# A nanobody interface on a phage tail assembly chaperone

The nanobody covered a largely helical surface, with adjoining loops, on a phage tail assembly chaperone from Acinetobacter tandoii. All structures and binding outcomes here were computed rather than measured.

Target sequence: MNTANAIALPNLASLFLAAADNREIETHEIEGLGKVGIKKLSIAARDEWVASEKHSTICLLQNAVCDPDTGSLVLKEIELERLKELPTTIVDSLIEKIFKHNGMKTVKDLREEQQSEELKNSKADQS

Starting nanobody: QVKLQESGGGLVQPGGSLRLSCASSVPVRVWNAMGWYRQAPGKQRELVAGIFSDLGTNYADSVKGRFTISRDDAKNTVFLQMNSLTTEDTAVYYCNAIREILGVLFDYWGQGTQVTVSS

Modelled complex:
């Protein structure tokens, strides 16, 4: 019997725990900042964001923006009053990348996709 | 954890009244809209009543004048007062809450509470 092959293949629960502990990071070059990591949101982070009454944008950034090498959520170490001074162009770029990495679509995105499909269908009818 | 919990359903005779409650685990002020839907067996789920962040309300034609939706911020709860009930109001009633943040829409549902109107 090959005992090394019989030892502890990860069971399904262990795979879920590993996924929770090692949420996927995409690295991006952000103009004005350099390399920045964008980490998949946890369910807890999403719930925190949905429940936030103030500073919901900062809440999102603090739970998604990380050191690309370590995965550390580095914006949690910065005081709120300093984070409020981030340039809007940097913040908007980060939000866009967070949404893409997490498969989040805005209402505007969904409307634009619908309008594009309607245009394609109209052109097909004119053939 | 974001959670909606319905209560107040039950059995009532025609002409009777019930008050449904939907407790929110987060402050109700964060929701852009909350409301009640219902689904009778073999039918599609339909909107019954909605309340918006500006406290504006909307009702299905079949319940106007009989049902009243309201919101209590101190209790983090939305209510549906149902008067003059008929057998056609028999359904599972679901609480719904919607939040839009940075253009992303989040949509939450309770598990439902049964309302049965029978003689």
């Amino acid at each position: 019997m090959n005992t090394a092959n019989a030892i502890a293949l990860p069971n399904l629960a262990s795979l879920f725990l590993a996924a929770a502990d090692n949420r996927e990071i995409e690295t991006h070059e952000i103009e004005g900042l350099g390399k920045v990591g964008i980490k998949k949101l946890s369910i807890a982070a999403r719930d925190e964001w949905v429940a936030s009454e103030k500073h919901s944008t900062i809440c999102l950034l603090q739970n998604a923006v990380c050191d690309p090498d370590t995965g550390s959520l580095v914006l949690k170490e910065i005081e709120l009053e300093r984070l409020k001074e981030l340039p809007t162009t940097i913040v908007d770029s980060l939000i866009e990348k967070i949404f893409k990495h997490n498969g989040m679509k805005t209402v505007k995105d969904l409307r634009e996709e619908q309008q594009s499909e309607e245009l394609k269908n109209s052109k097909a009818d004119q053939s | 954890q974001v959670k909606l919990q319905e209560s107040g359903g039950g059995l009532v005779q025609p002409g009777g009244s019930l008050r449904l409650s939907c407790a929110s685990s987060v402050p109700v002020r964060v929701w852009n809209a909350m409301g009640w839907y219902r689904q009778a067996p073999g039918k599609q789920r339909e909107l019954v009543a909605g309340i918006f962040s500006d406290l504006g309300t909307n009702y299905a034609d079949s319940v106007k004048g009989r049902f009243t939706i309201s919101r209590d911020d101190a209790k983090n709860t939305v209510f549906l007062q149902m008067n003059s009930l008929t057998t056609e109001d028999t359904a599972v009633y679901y609480c719904n809450a919607i939040r839009e943040i940075l253009g992303v829409l989040f949509d939450y549902w309770g598990q439902g509470t049964q309302v049965t109107v029978s003689s």

Residues are numbered sequentially along each chain, without an antibody scheme. The binder's CDR1 loop lay against target Val50, Ala51 and Glu53, while CDR3 reached from target Trp49 to Phe99 and Val107. Each candidate carried binder swaps and was compared with the baseline, the best design at that point.

## The tip of CDR3

Predicted affinity following p.Gly103Tyr turned out far lower. Binder Gly103 had formed a backbone hydrogen bond with target Val107, whereas the candidate could not be placed reliably. This turn may need glycine's small size or flexibility.

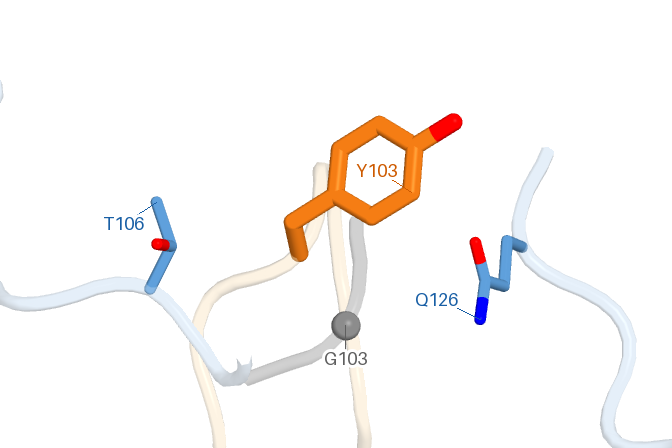
p.Gly103Tyr with target Thr106 and Gln126; close-ups show old side chains in gray, new ones in orange and target residues in blue. These views use one predicted model apiece and draw its polar contacts as dashes; some don't hold up in repeat predictions, and the text doesn't count them.

Variant p.Val104Asn was modelled as a severely compromised binder. The valine had rested against target Phe99 and Thr106, a contact that a polar amide probably suited poorly. No dependable pose emerged.

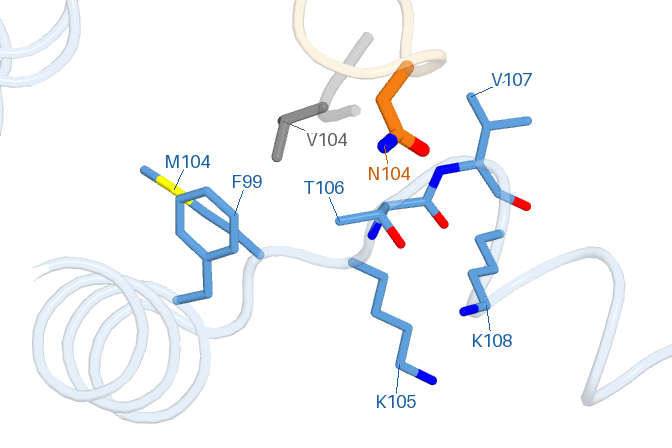
p.Val104Asn, laid onto the earlier pose, with target Phe99, Met104 and Thr106.

The p.Ile101Leu variant was predicted to bind better and became the baseline. Both side chains touched target Trp49 and Val50, so the contacts did not explain the gain, although leucine's branching may have fitted this hydrophobic patch better.

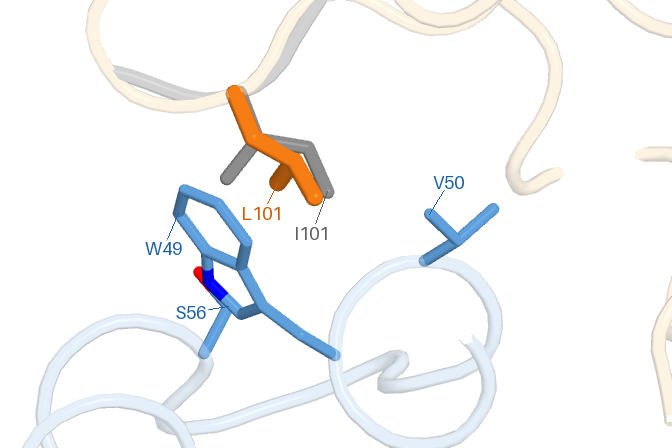
p.Ile101Leu with target Trp49, Val50 and Ser56.

Placed in the baseline, p.Val104Tyr shifted predicted binding sharply downward. The ring kept target Phe99 but exchanged Thr106 for Met104 and Lys105, apparently a poor trade in this version of the loop.

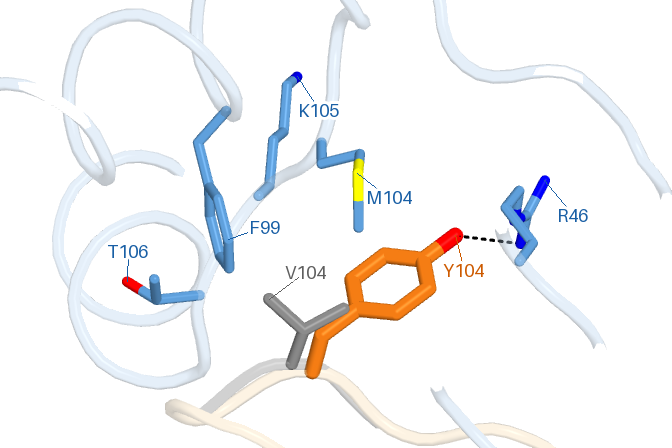
p.Val104Tyr with target Phe99, Met104, Lys105 and Thr106.

With p.Leu101Ile/p.Gly103Arg, predicted engagement faded greatly. The isoleucine touched target Trp49 and Ser56 but not Val50. The arginine kept the backbone bond to target Val107 and reached Thr106, while binder Leu102 lost target Ile95. Both swaps may have contributed, since one undid the earlier gain.

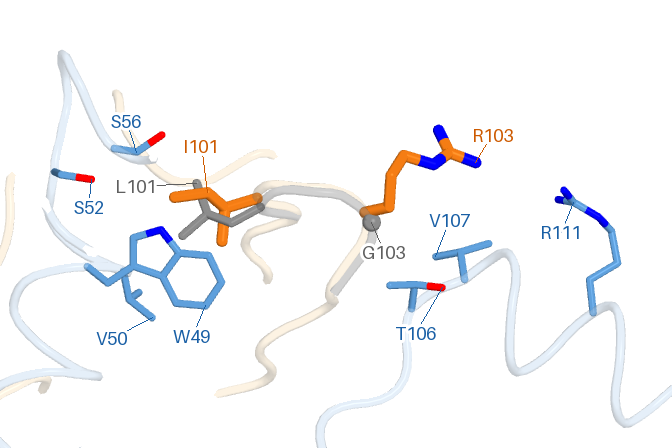
p.Leu101Ile/p.Gly103Arg with target Trp49, Ser56, Thr106 and Val107.

## The flanks and center of CDR3

Computed affinity after p.Arg99Asn/p.Tyr108Leu was far lower, and the pose was uncertain. Binder Arg99 had hydrogen-bonded to the backbone of target Val50 and Ser52, and binder Tyr108 had touched that valine. Asparagine may have been too short for those bonds, but neither swap was isolated.

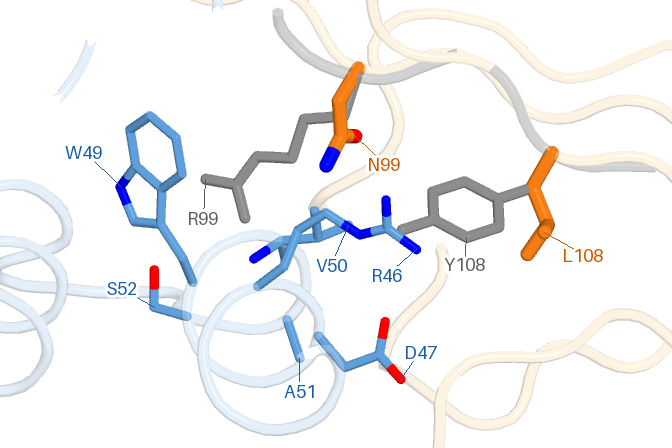
p.Arg99Asn/p.Tyr108Leu, laid onto the earlier pose, with target Asp47, Val50 and Ser52.

Variant p.Leu101Ala/p.Gly103Tyr behaved as a much poorer binder in the prediction, with no reliable placement. Alanine removed most of the side chain that met target Trp49 and Val50, but the tyrosine had already been damaging alone.

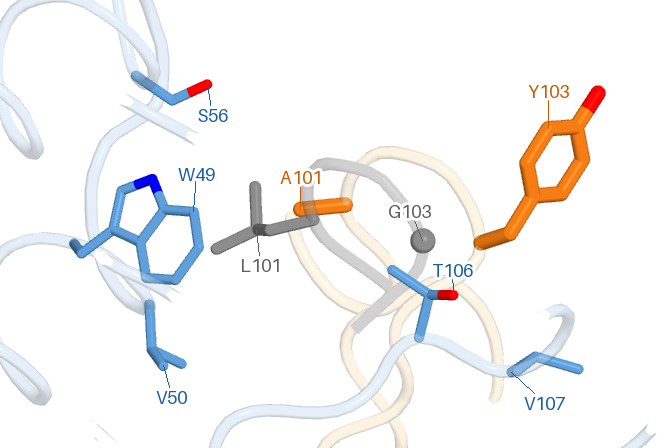
p.Leu101Ala/p.Gly103Tyr, laid onto the earlier pose, with target Trp49, Val50 and Val107.

The p.Val104Trp variant was predicted to bind far worse and had no trustworthy pose. The indole may have been hard to accommodate where valine had met target Phe99 and Thr106.

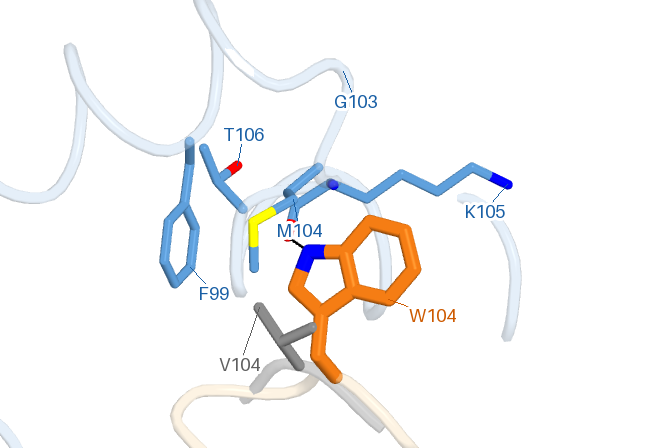
p.Val104Trp with target Phe99, Met104 and Thr106.

Introducing p.Leu102Glu/p.Val104Tyr shifted predicted binding favorably, and both swaps were carried forward. The glutamate kept leucine's contacts with target Trp49 and Ile95, gave up Phe99 and hydrogen-bonded to Thr57. The tyrosine hydrogen-bonded to target Arg46 and lay against Trp49, Phe99 and Met104, although binder Leu101 lost target Val50.

The same tyrosine had fared badly beside binder Leu102, so the glutamate made the difference, perhaps by letting the ring settle toward target Arg46. Glutamate was never tested alone.

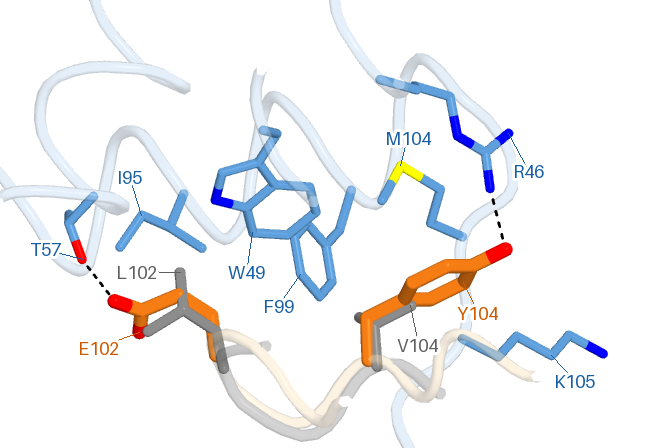
p.Leu102Glu/p.Val104Tyr with target Arg46, Trp49, Thr57 and Phe99.

## CDR1 and the acidic loop

The p.Val26Ile/p.Pro27Arg candidate was expected to engage the target more strongly and became the baseline. Isoleucine added target Val50 to valine's contact with Ala51. Arginine formed a salt bridge with target Glu53, which proline had only touched, and binder Leu101 gained target Ser56. Either the added hydrophobic contact or the charge pairing could have helped.

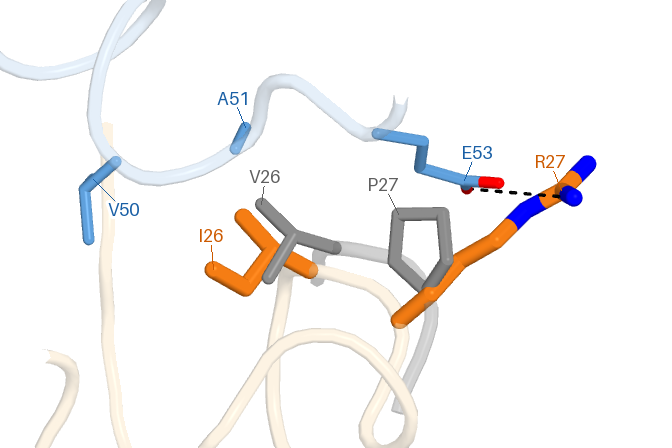
p.Val26Ile/p.Pro27Arg with target Val50, Ala51 and Glu53.

## Polar contacts across both loops

Predicted affinity following p.Arg99Lys fell steeply. Lysine kept the bonds to the backbone of target Val50 and Ser52 and added Trp49, but the pose shifted. Binder Glu102 left target Trp49 and approached the like-charged Asp92. Arginine's broad guanidinium group may have fixed the loop's position in a way that charge alone could not.

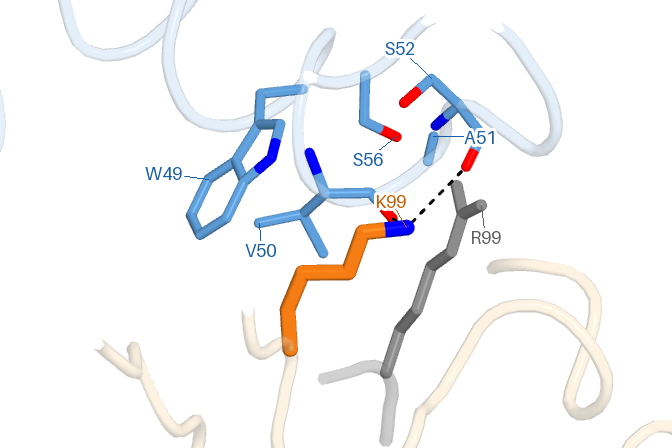
p.Arg99Lys with target Trp49, Val50 and Ser52.

Variant p.Glu102Tyr/p.Gly103Thr was modelled as a markedly weaker binder. The new tyrosine hydrogen-bonded to target Asp92 instead of Thr57 and traded Trp49 for Phe99. Threonine preserved the backbone bond to target Val107, but binder Tyr104 lost target Arg46. Either swap could have disturbed the loop.

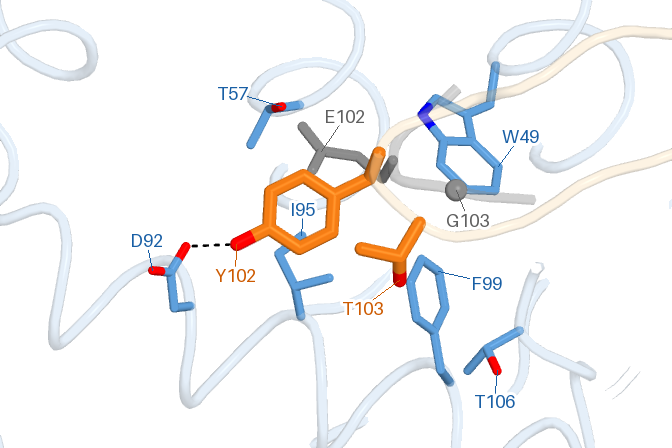
p.Glu102Tyr/p.Gly103Thr with target Trp49, Thr57, Asp92 and Phe99.

The p.Arg27Lys/p.Tyr108Leu variant was predicted to bind much worse. Lysine retained the salt bridge to target Glu53, and leucine lost only tyrosine's marginal contact with target Asp47 and Val50. These local changes explained little, although binder Tyr104 again lost its hydrogen bond to target Arg46.

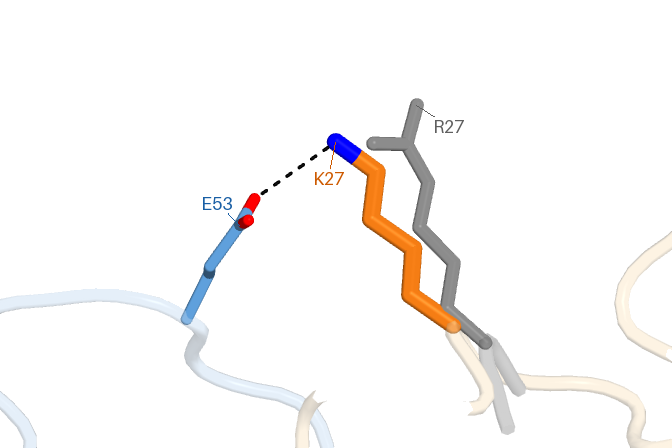
p.Arg27Lys with target Glu53.

In the baseline, p.Ile26Pro/p.Phe106Tyr shifted computed binding strongly downward. Both positions lost target Val50, while keeping Ala51 and Trp49 respectively. Binder Tyr106 hydrogen-bonded to target Arg46 as binder Tyr104 lost that bond, suggesting competition. Binder Glu102 also lost its bond to target Thr57 and neared Asp92. The swaps' separate effects were unresolved.

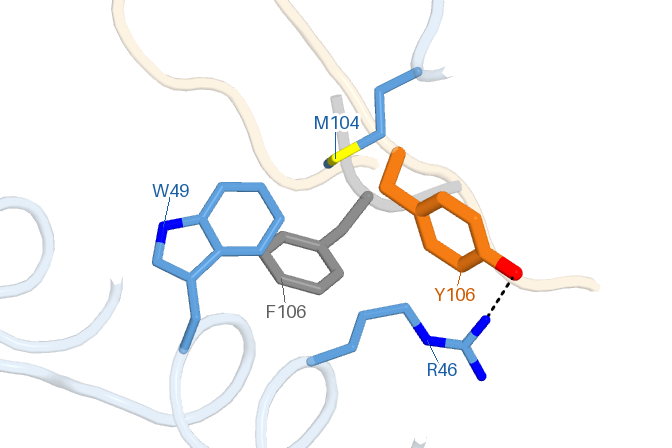
p.Phe106Tyr, with the old binder laid onto the new pose, beside target Arg46, Trp49 and Met104.

Predicted engagement of p.Leu101Ile/p.Gly103His dropped sharply. The leucine had touched target Trp49 and Ser56, and the glycine had bonded to target Val107, but the candidate could not be positioned with confidence. The result fitted the earlier preferences at both positions without separating them.

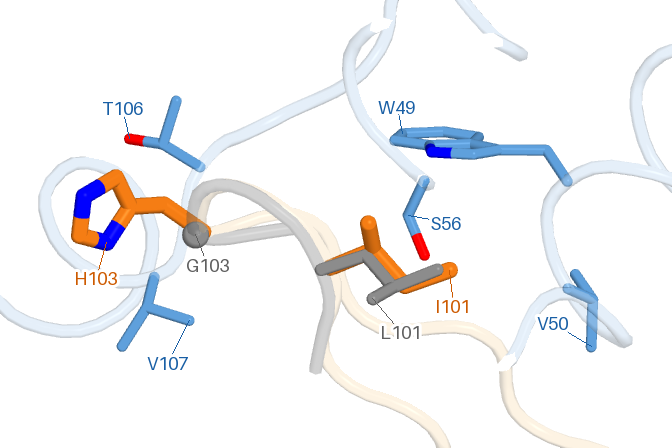
p.Leu101Ile/p.Gly103His with target Trp49, Ser56 and Val107.

## The assembled interface

The best design carried p.Val26Ile/p.Pro27Arg/p.Ile101Leu/p.Leu102Glu/p.Val104Tyr. It was predicted to bind far better than the starting nanobody, with a confidently modelled interface.

Final nanobody: QVKLQESGGGLVQPGGSLRLSCASSIRVRVWNAMGWYRQAPGKQRELVAGIFSDLGTNYADSVKGRFTISRDDAKNTVFLQMNSLTTEDTAVYYCNAIRELEGYLFDYWGQGTQVTVSS

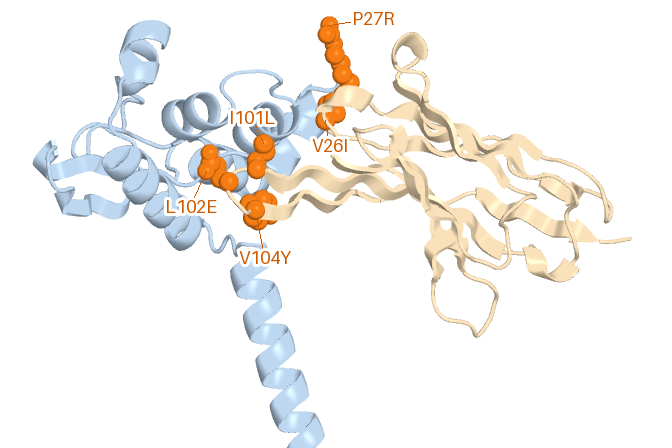
The final complex, with the target in pale blue, the binder in pale orange and side chains that differ from the start as orange spheres.

The predictions favored hydrophobic cover over target Trp49, Val50 and Ala51, supplied by binder Ile26, Trp31, Leu101 and Phe106. Around it they favored specific polar contacts: binder Arg27 and Arg29 with target Glu53, binder Arg99 with the backbone of target Val50 and Ser52, and binder Gly103 with the backbone of target Val107. Binder Glu102 and Tyr104 were favored as a pair, bonding to target Thr57 and Arg46 respectively.

The predictions disfavored lysine at binder position 99, and asparagine, tryptophan or tyrosine at 104 while 102 remained leucine. Every candidate that replaced binder Gly103 or Tyr108 also fared poorly, although only p.Gly103Tyr was tested alone. Changes that cost binder Tyr104 its bond to target Arg46, or brought binder Glu102 near target Asp92, accompanied large predicted losses and appeared best avoided.